Target, a Barwin-like endoglucanase from Agaricales (possibly a single domain): MLQFVTLAILALSAVAKPVSTSVEASSAVITGGFASFFSQNGLAGACGAVHRDSDFIAAIDISRYGSATTSPLCGRQVQITNANNGKSVVVTIADACFTCPNANSFDLSTGAFQAIASLADGLVPITWSFL

Starting design, an 83-residue minibinder: DDEERARLMAERAIDRLIQKFPALKEKFEKLDSLDDLYEFGAEAEKNYPKGPKPKITGDSVIIPFPVFENGKLVYKLVKFDLN

Predicted structure:
């Protein structure tokens, strides 16, 4: 069923006409993004809570976070996979990232980043999906 | 209330920026208030004359922050909603 829907979406992108149909993308994987890390430093994230570096949280790119003080994405979970090694982590969106390279990118808490990479890696290519 | 929240959001954003670009720390250490932050943003906006400009309203603050992107220093506009 998902395979049939995926082919239909690809075919519509080649036609260059407005599309009125879309199916749910609960299993859609987002590509082209990167993950890096950041320390919390005792400061509340954009979603309002103070987290520890060991908490599994993410700052999502500001273009997705939006302009509201508390984004509708706050508290949403994503599964993030390091494209270099296939390791995955589930994180909660708790912050906004304005230093991210593109709209499909995150900064992870150091604890979450270390689940999929070493800190020495710095920035890794990822794929991810909303849960 | 709204001004304090805007200041806290800017403080968080500056901390995250310095973590990525430690060489900017001295530049940001000169910021003592929202007035200093807005003057910093106005100077940075000179590099982006056709985009949204740094401004303060009763319900939002737009601040261009310096970031490194594709090996260049660029300014990204960040909006803080005070509501």
């Amino acid at each position: 069923m998902l395979q049939f829907v995926t082919l239909a979406i690809l075919a519509l992108s080649a036609v260059a006409k407005p599309v009125s149909t879309s199916v749910e993308a609960s299993s859609a994987v987002i590509t082209g993004g990167f993950a890096s890390f950041f320390s919390q430093n005792g400061l509340a994230g954009a979603c309002g809570a103070v987290h520890r570096d060991s908490d599994f949280i993410a700052a999502i790119d500001i273009s997705r976070y939006g302009s509201a003080t508390t984004s509708p994405l706050c508290g949403r979970q994503v599964q993030i996979t390091n494209a270099n090694n296939g390791k995955s982590v589930v994180v909660t969106i708790a912050d906004a990232c304005f230093t991210c390279p593109n709209a499909n990118s995150f900064d992870l808490s150091t604890g979450a980043f270390q689940a999929i990479a070493s800190l020495a890696d710095g920035l890794v290519p990822i794929t991810w999906s909303f849960l | 209330d709204d001004e304090e929240r805007a200041r806290l959001m800017a403080e968080r954003a500056i901390d995250r920026l310095i973590q990525k670009f430690p060489a900017l720390k001295e530049k940001f250490e000169k910021l003592d208030s929202l007035d200093d932050l807005y003057e910093f943003g106005a100077e940075a906006e000179k590099n982006y004359p056709k985009g949204p400009k740094p401004k303060i309203t009763g319900d939002s603050v737009i601040i261009p922050f310096p970031v490194f992107e594709n090996g260049k220093l660029v300014y990204k506009l960040v909006k803080f909603d005070l509501n």

The site consists largely of the target's loops and nearby strands, with aromatic Phe38 and Phe98 among polar residues such as Ser36, Ser39, Asn41, Asp95 and Asp107. The binder starts with its first helix against this surface. Every structure here is computed, and every verdict on binding comes from a prediction rather than a measurement.

Due to the first swap, K20Y, the predicted interaction is severely undermined. The binder's Lys20 forms a salt bridge with target Asp107, hydrogen-bonds to Ser36 and the Phe37 backbone, and rests against Thr99. With tyrosine, the binder cannot be placed reliably. A bulky, uncharged ring probably fits this polar spot poorly, and the starting design stays.

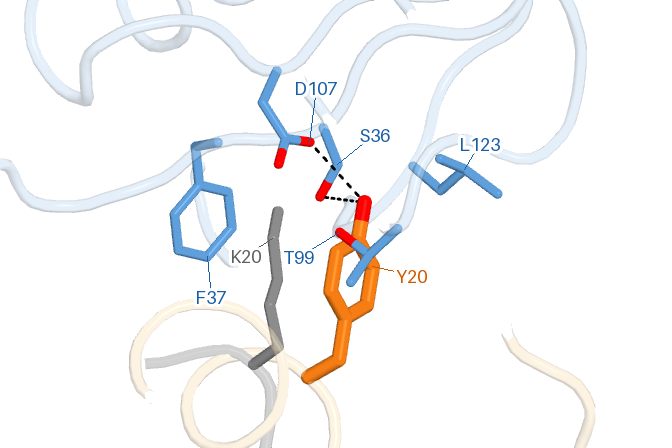
K20Y beside target Ser36, Phe37, Thr99 and Asp107, with the old side chain gray, the new one orange and target residues blue. Dashes in these pictures mark polar contacts in a single prediction; the text counts only contacts that most of the models share.

Applied to the starting design, F21L is roughly binding-neutral in the model. The binder's loop residue Phe21 only grazes target Thr99, and leucine makes no lasting contact, so there is little to lose. Binder Pro52 and Pro54 pick up contacts with target Ile62 and Thr99, respectively, but the swap is not kept.

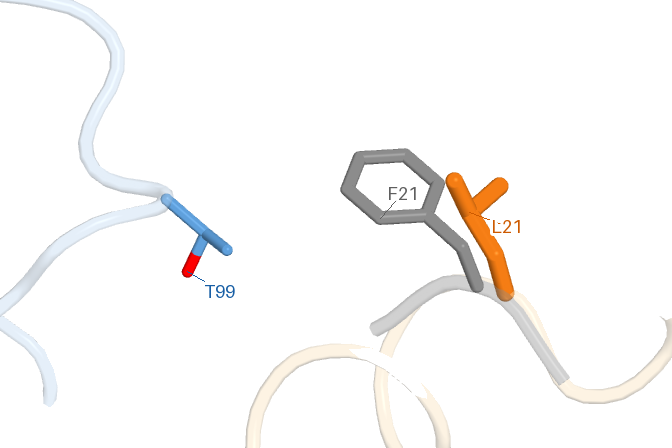
F21L near target Thr99.

Incorporating R12T is expected to boost affinity. In the first helix, Arg12 lies against target Gly45 and Ala46 and forms a salt bridge with Asp95. Threonine trades these for a hydrogen bond to the target's Ala44 backbone. New hydrogen bonds also join binder Asp2 to target Thr69, binder Arg5 to target Thr70, and binder Tyr75 to the target's Gly66 backbone. A shorter side chain may let the binder settle more closely. This becomes the best design so far.

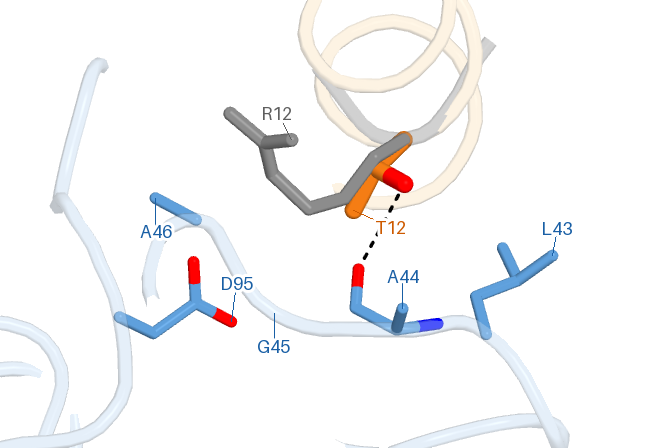
R12T with target Leu43, Ala44, Gly45, Ala46 and Asp95.

With K20H included, the binder is predicted to track the best design so far closely. Histidine gives up lysine's bonds to target Ser36 and Phe37, but still touches Thr99 and hydrogen-bonds to Asp107. A compact donor that reaches this aspartate seems to be enough, although lysine is retained.

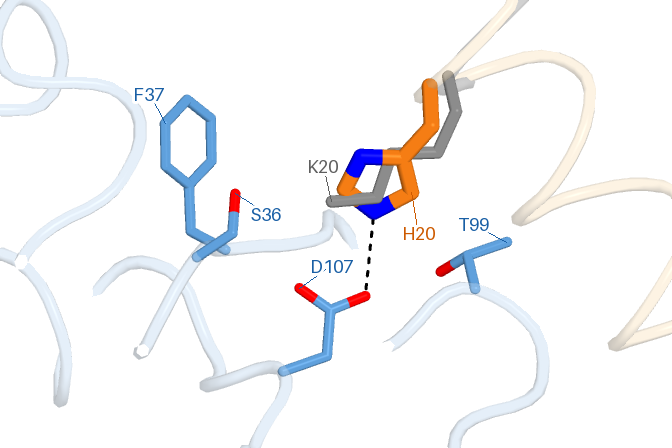
K20H with target Ser36, Phe37, Thr99 and Asp107.

When K20Y is made on the design carrying Thr12, predicted binding drops steeply. Again no trustworthy pose emerges to replace lysine's polar network. Since histidine is tolerated, tyrosine's greater size is a likelier problem than a ring as such.

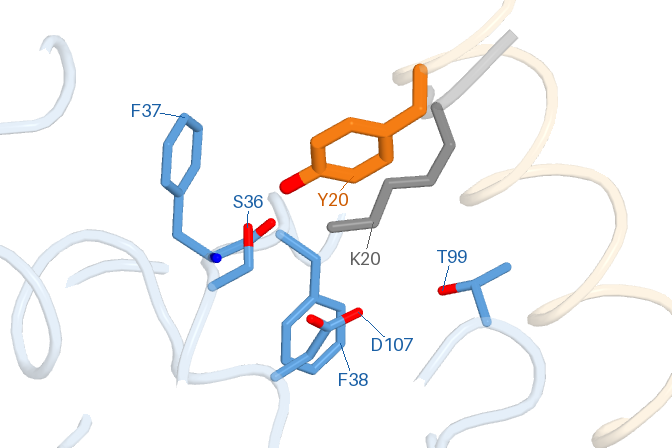
K20Y, overlaid on the earlier design's pose, with target Ser36, Phe37, Phe38, Thr99 and Asp107.

Due to K20Q and Y75W together, the modelled interaction is badly weakened, and the binder's placement becomes uncertain. Glutamine removes the charge facing target Asp107. On the binder's third strand, tryptophan replaces a tyrosine that sits against target Ile62 and Phe98 and hydrogen-bonds to the Gly66 backbone; it is larger and lacks the hydroxyl. Either swap could be responsible, and neither is kept.

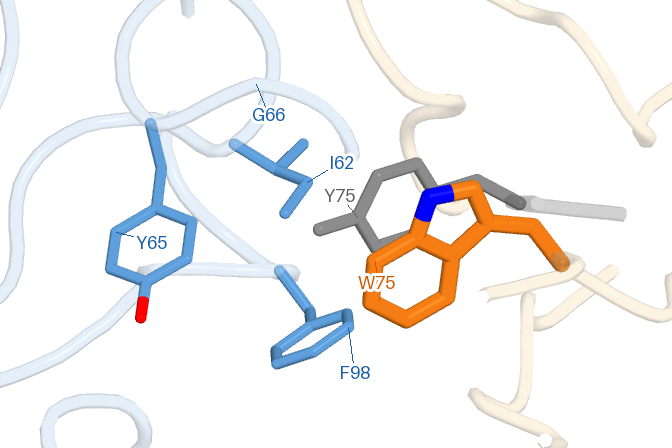
Y75W with target Ile62, Tyr65, Gly66 and Phe98.

Applied to the best design so far, Q19K strongly disfavors predicted binding. Gln19, in the first helix, lies against target Ser39 and hydrogen-bonds to its backbone, whereas lysine merely brushes Asn41. Binder Asp15 also stops packing against that asparagine, and a new bond from binder Lys20 to target Thr99 does not compensate. The neutral amide appears to suit this loop better than a long, charged side chain.

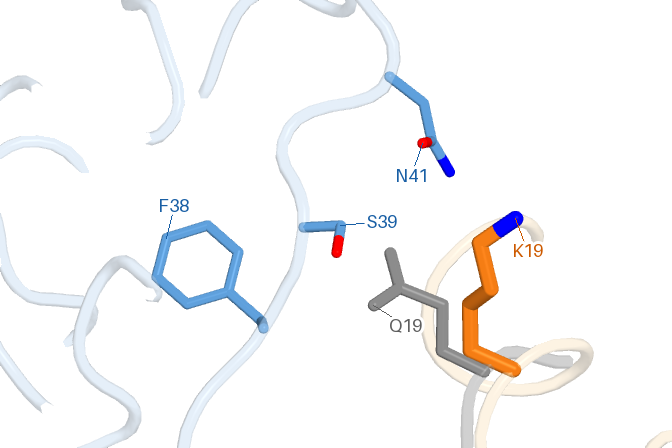
Q19K with target Phe38, Ser39 and Asn41.

Incorporating T12S should leave predicted affinity about where it is. Serine loses threonine's hydrogen bond to target Ala44 and only skims Leu43 and Ala44. Meanwhile, binder Tyr48 gains contact with target Ile62 and bonds to the Ile62 and Ser63 backbone, which may offset the loss. Small size could matter more at position 12 than any particular bond. Threonine stays.

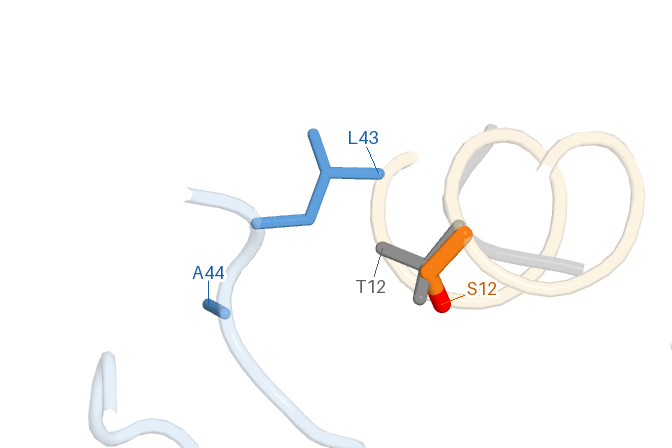
T12S with target Leu43 and Ala44.

With P49L and K53R included, the binder is predicted to outbind the best design so far. In the third helix, Pro49 has no lasting target contact, while leucine reaches hydrophobic Ile62. In the following loop, Lys53 rests on target Asn102; arginine keeps that contact, adds Pro101 and forms a salt bridge with Asp61. Binder Leu73 also gains a backbone-to-backbone hydrogen bond with target Ser67. Both swaps make chemical sense, but their contributions cannot be separated. The pair is carried forward.

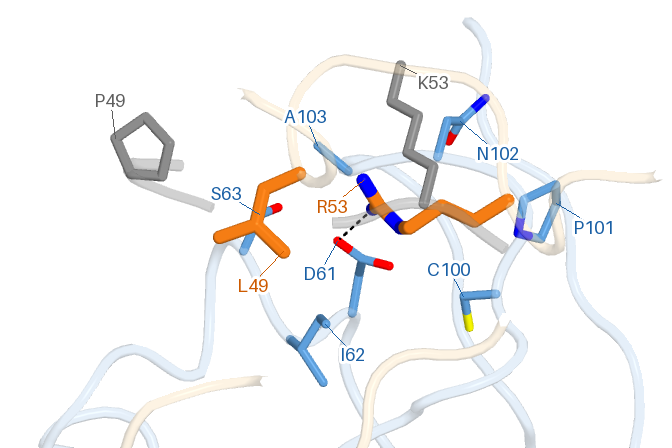
K53R and P49L with target Asp61, Ile62, Ser63, Pro101 and Asn102.

For D2E, the predicted change in binding is negligible. Near the start of the first helix, Asp2 hydrogen-bonds to target Thr69, while the longer glutamate simply leans against it. That bond seems dispensable, though aspartate remains.

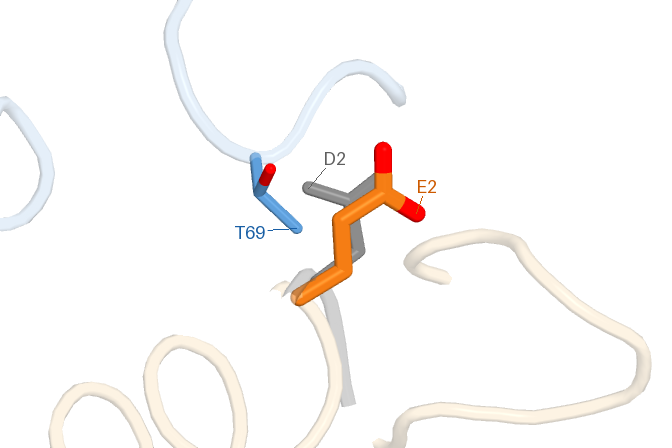
D2E beside target Thr69.

Due to P52S, the predicted interaction is undermined. Neither residue at this binder loop position holds a contact with the target. Even so, neighboring Arg53 loses its salt bridge to target Asp61, and binder Lys20 loses its bonds to target Ser36 and Phe37. Proline's rigidity may help position the loop, and it stays.

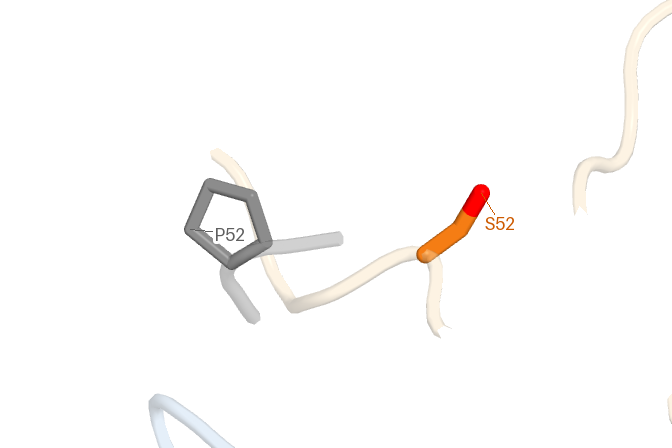
P52S, with the old binder overlaid on the new pose and no target residue close enough to draw.

Applied to the best design so far, L8E disfavors binding in the model. Neither leucine nor glutamate at this first-helix position engages the target, yet the pose shifts. Binder Lys20 loses its bond to the target's Phe37 backbone, and binder Leu73 its bond to target Ser67. The effect looks indirect, perhaps because a charge disturbs the binder's own packing.

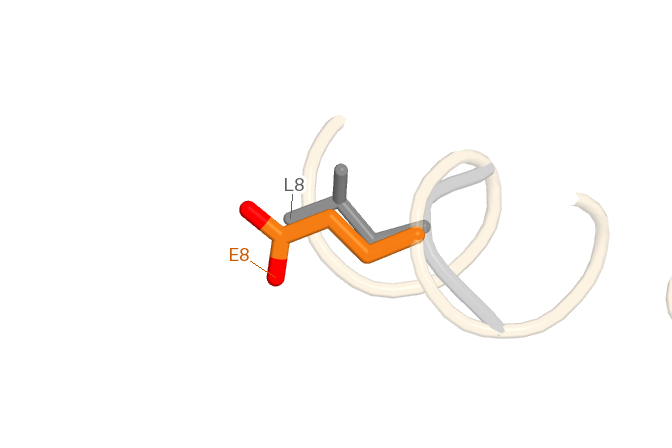
L8E, with no target residue close enough to draw.

Incorporating K46E is predicted to raise affinity. This third-helix position makes no persistent target contact before or after, and the only contact change is that binder Arg53 stops packing against target Pro101. The charge reversal might act at a distance or within the binder, but the contacts do not explain the gain. This is now the best design so far.

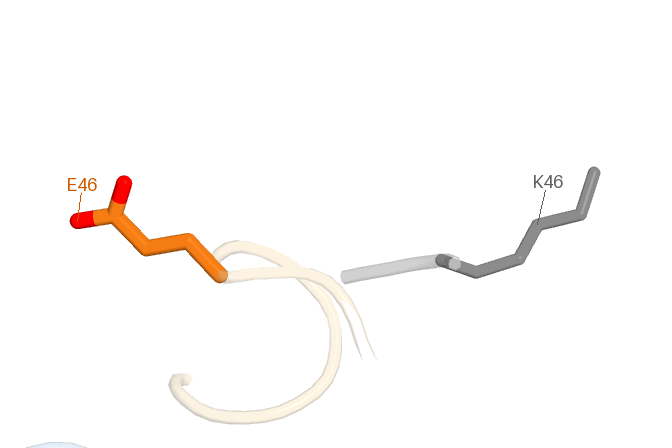
K46E, with the old binder overlaid on the new pose and no target residue close enough to draw.

With D15F included, the binder is expected to underperform the best design so far. Phenylalanine lies against target Asn41 and Leu43 as Asp15 does, but cannot hydrogen-bond to Asn41. Along the same helix, Thr12, Gln19 and Lys20 lose their bonds to target Ala44, Ser39 and Ser36, respectively, although Lys20 gains one to Thr99. The ring probably nudges the helix away from its polar partners.

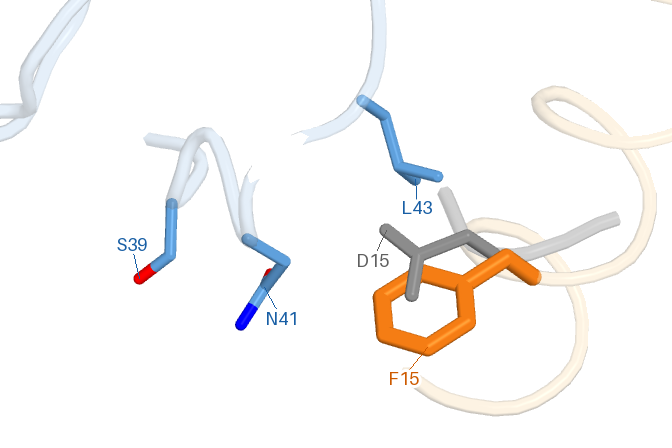
D15F with target Ser39, Asn41 and Leu43.

For P66L, the predicted change in binding is a large decrease. On the binder's second strand, leucine touches target Phe98 just as proline does. Around it, however, binder Pro64 leaves target Ile62, binder Phe68 leaves target Thr69, and binder Leu73 loses its bond to target Ser67. Binder Arg5 gains contact with Thr69, to little avail. Proline likely shapes the strand so that its neighbors can reach the target.

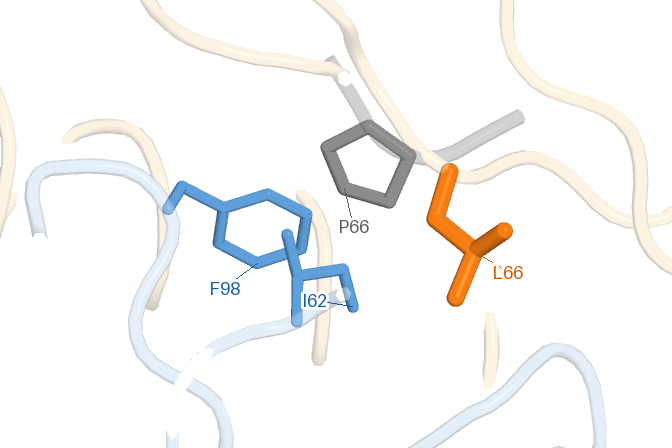
P66L with target Ile62 and Phe98.

Due to A6V and L73Q together, the modelled interaction is weakened. In the first helix, valine grazes target Thr69 just as alanine does. On the third strand, Leu73 covers target Ser67, Ala68 and Thr69, while glutamine touches only Ser67 and loses the backbone bond. Binder Tyr75 gains packing against target Gly66, but binder Phe68 loses target Thr69 and binder Lys20 its bond to target Phe37. The contacts point toward L73Q, though neither swap is tested alone, and both are dropped.

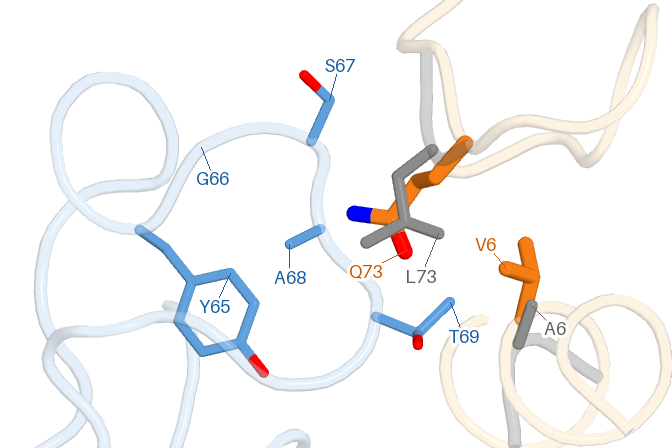
L73Q and A6V with target Gly66, Ser67, Ala68 and Thr69.

The best design overall carries R12T, K46E, P49L and K53R. It has a confidently modelled interface and is predicted to bind far better than the start.

Final design: DDEERARLMAETAIDRLIQKFPALKEKFEKLDSLDDLYEFGAEAEENYLKGPRPKITGDSVIIPFPVFENGKLVYKLVKFDLN

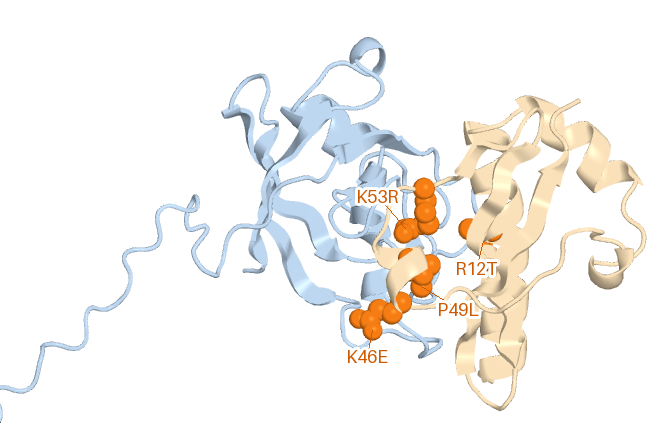
The final complex, with the target pale blue, the binder pale orange and side chains that differ from the start shown as orange spheres.

Against this target, the predictions favor a first helix with well-matched polar side chains: small threonine or serine at 12 near target Ala44, Asp15 facing target Asn41, Gln19 against target Ser39, and lysine or histidine at 20 reaching target Asp107. Binder Arg16 also pairs with target Asp95 and lies against Phe38, though it is never varied.

They also favor hydrophobic cover for the target's Phe98, supplied by binder Met9, Ala13, Pro66 and Tyr75, and for its Ile62, supplied by binder Leu49, Pro64 and Tyr75. Binder Arg53 meets target Asp61, with its benefit seen only alongside Leu49, and binder Leu73 lies along the target loop from Ser67 to Thr69. Away from direct contact, the predictions prefer Leu8, Glu46 and Pro52 in the binder. They argue against large aromatics at 15 or 20, lysine at 19, glutamate at 8, and giving up the prolines at 52 and 66.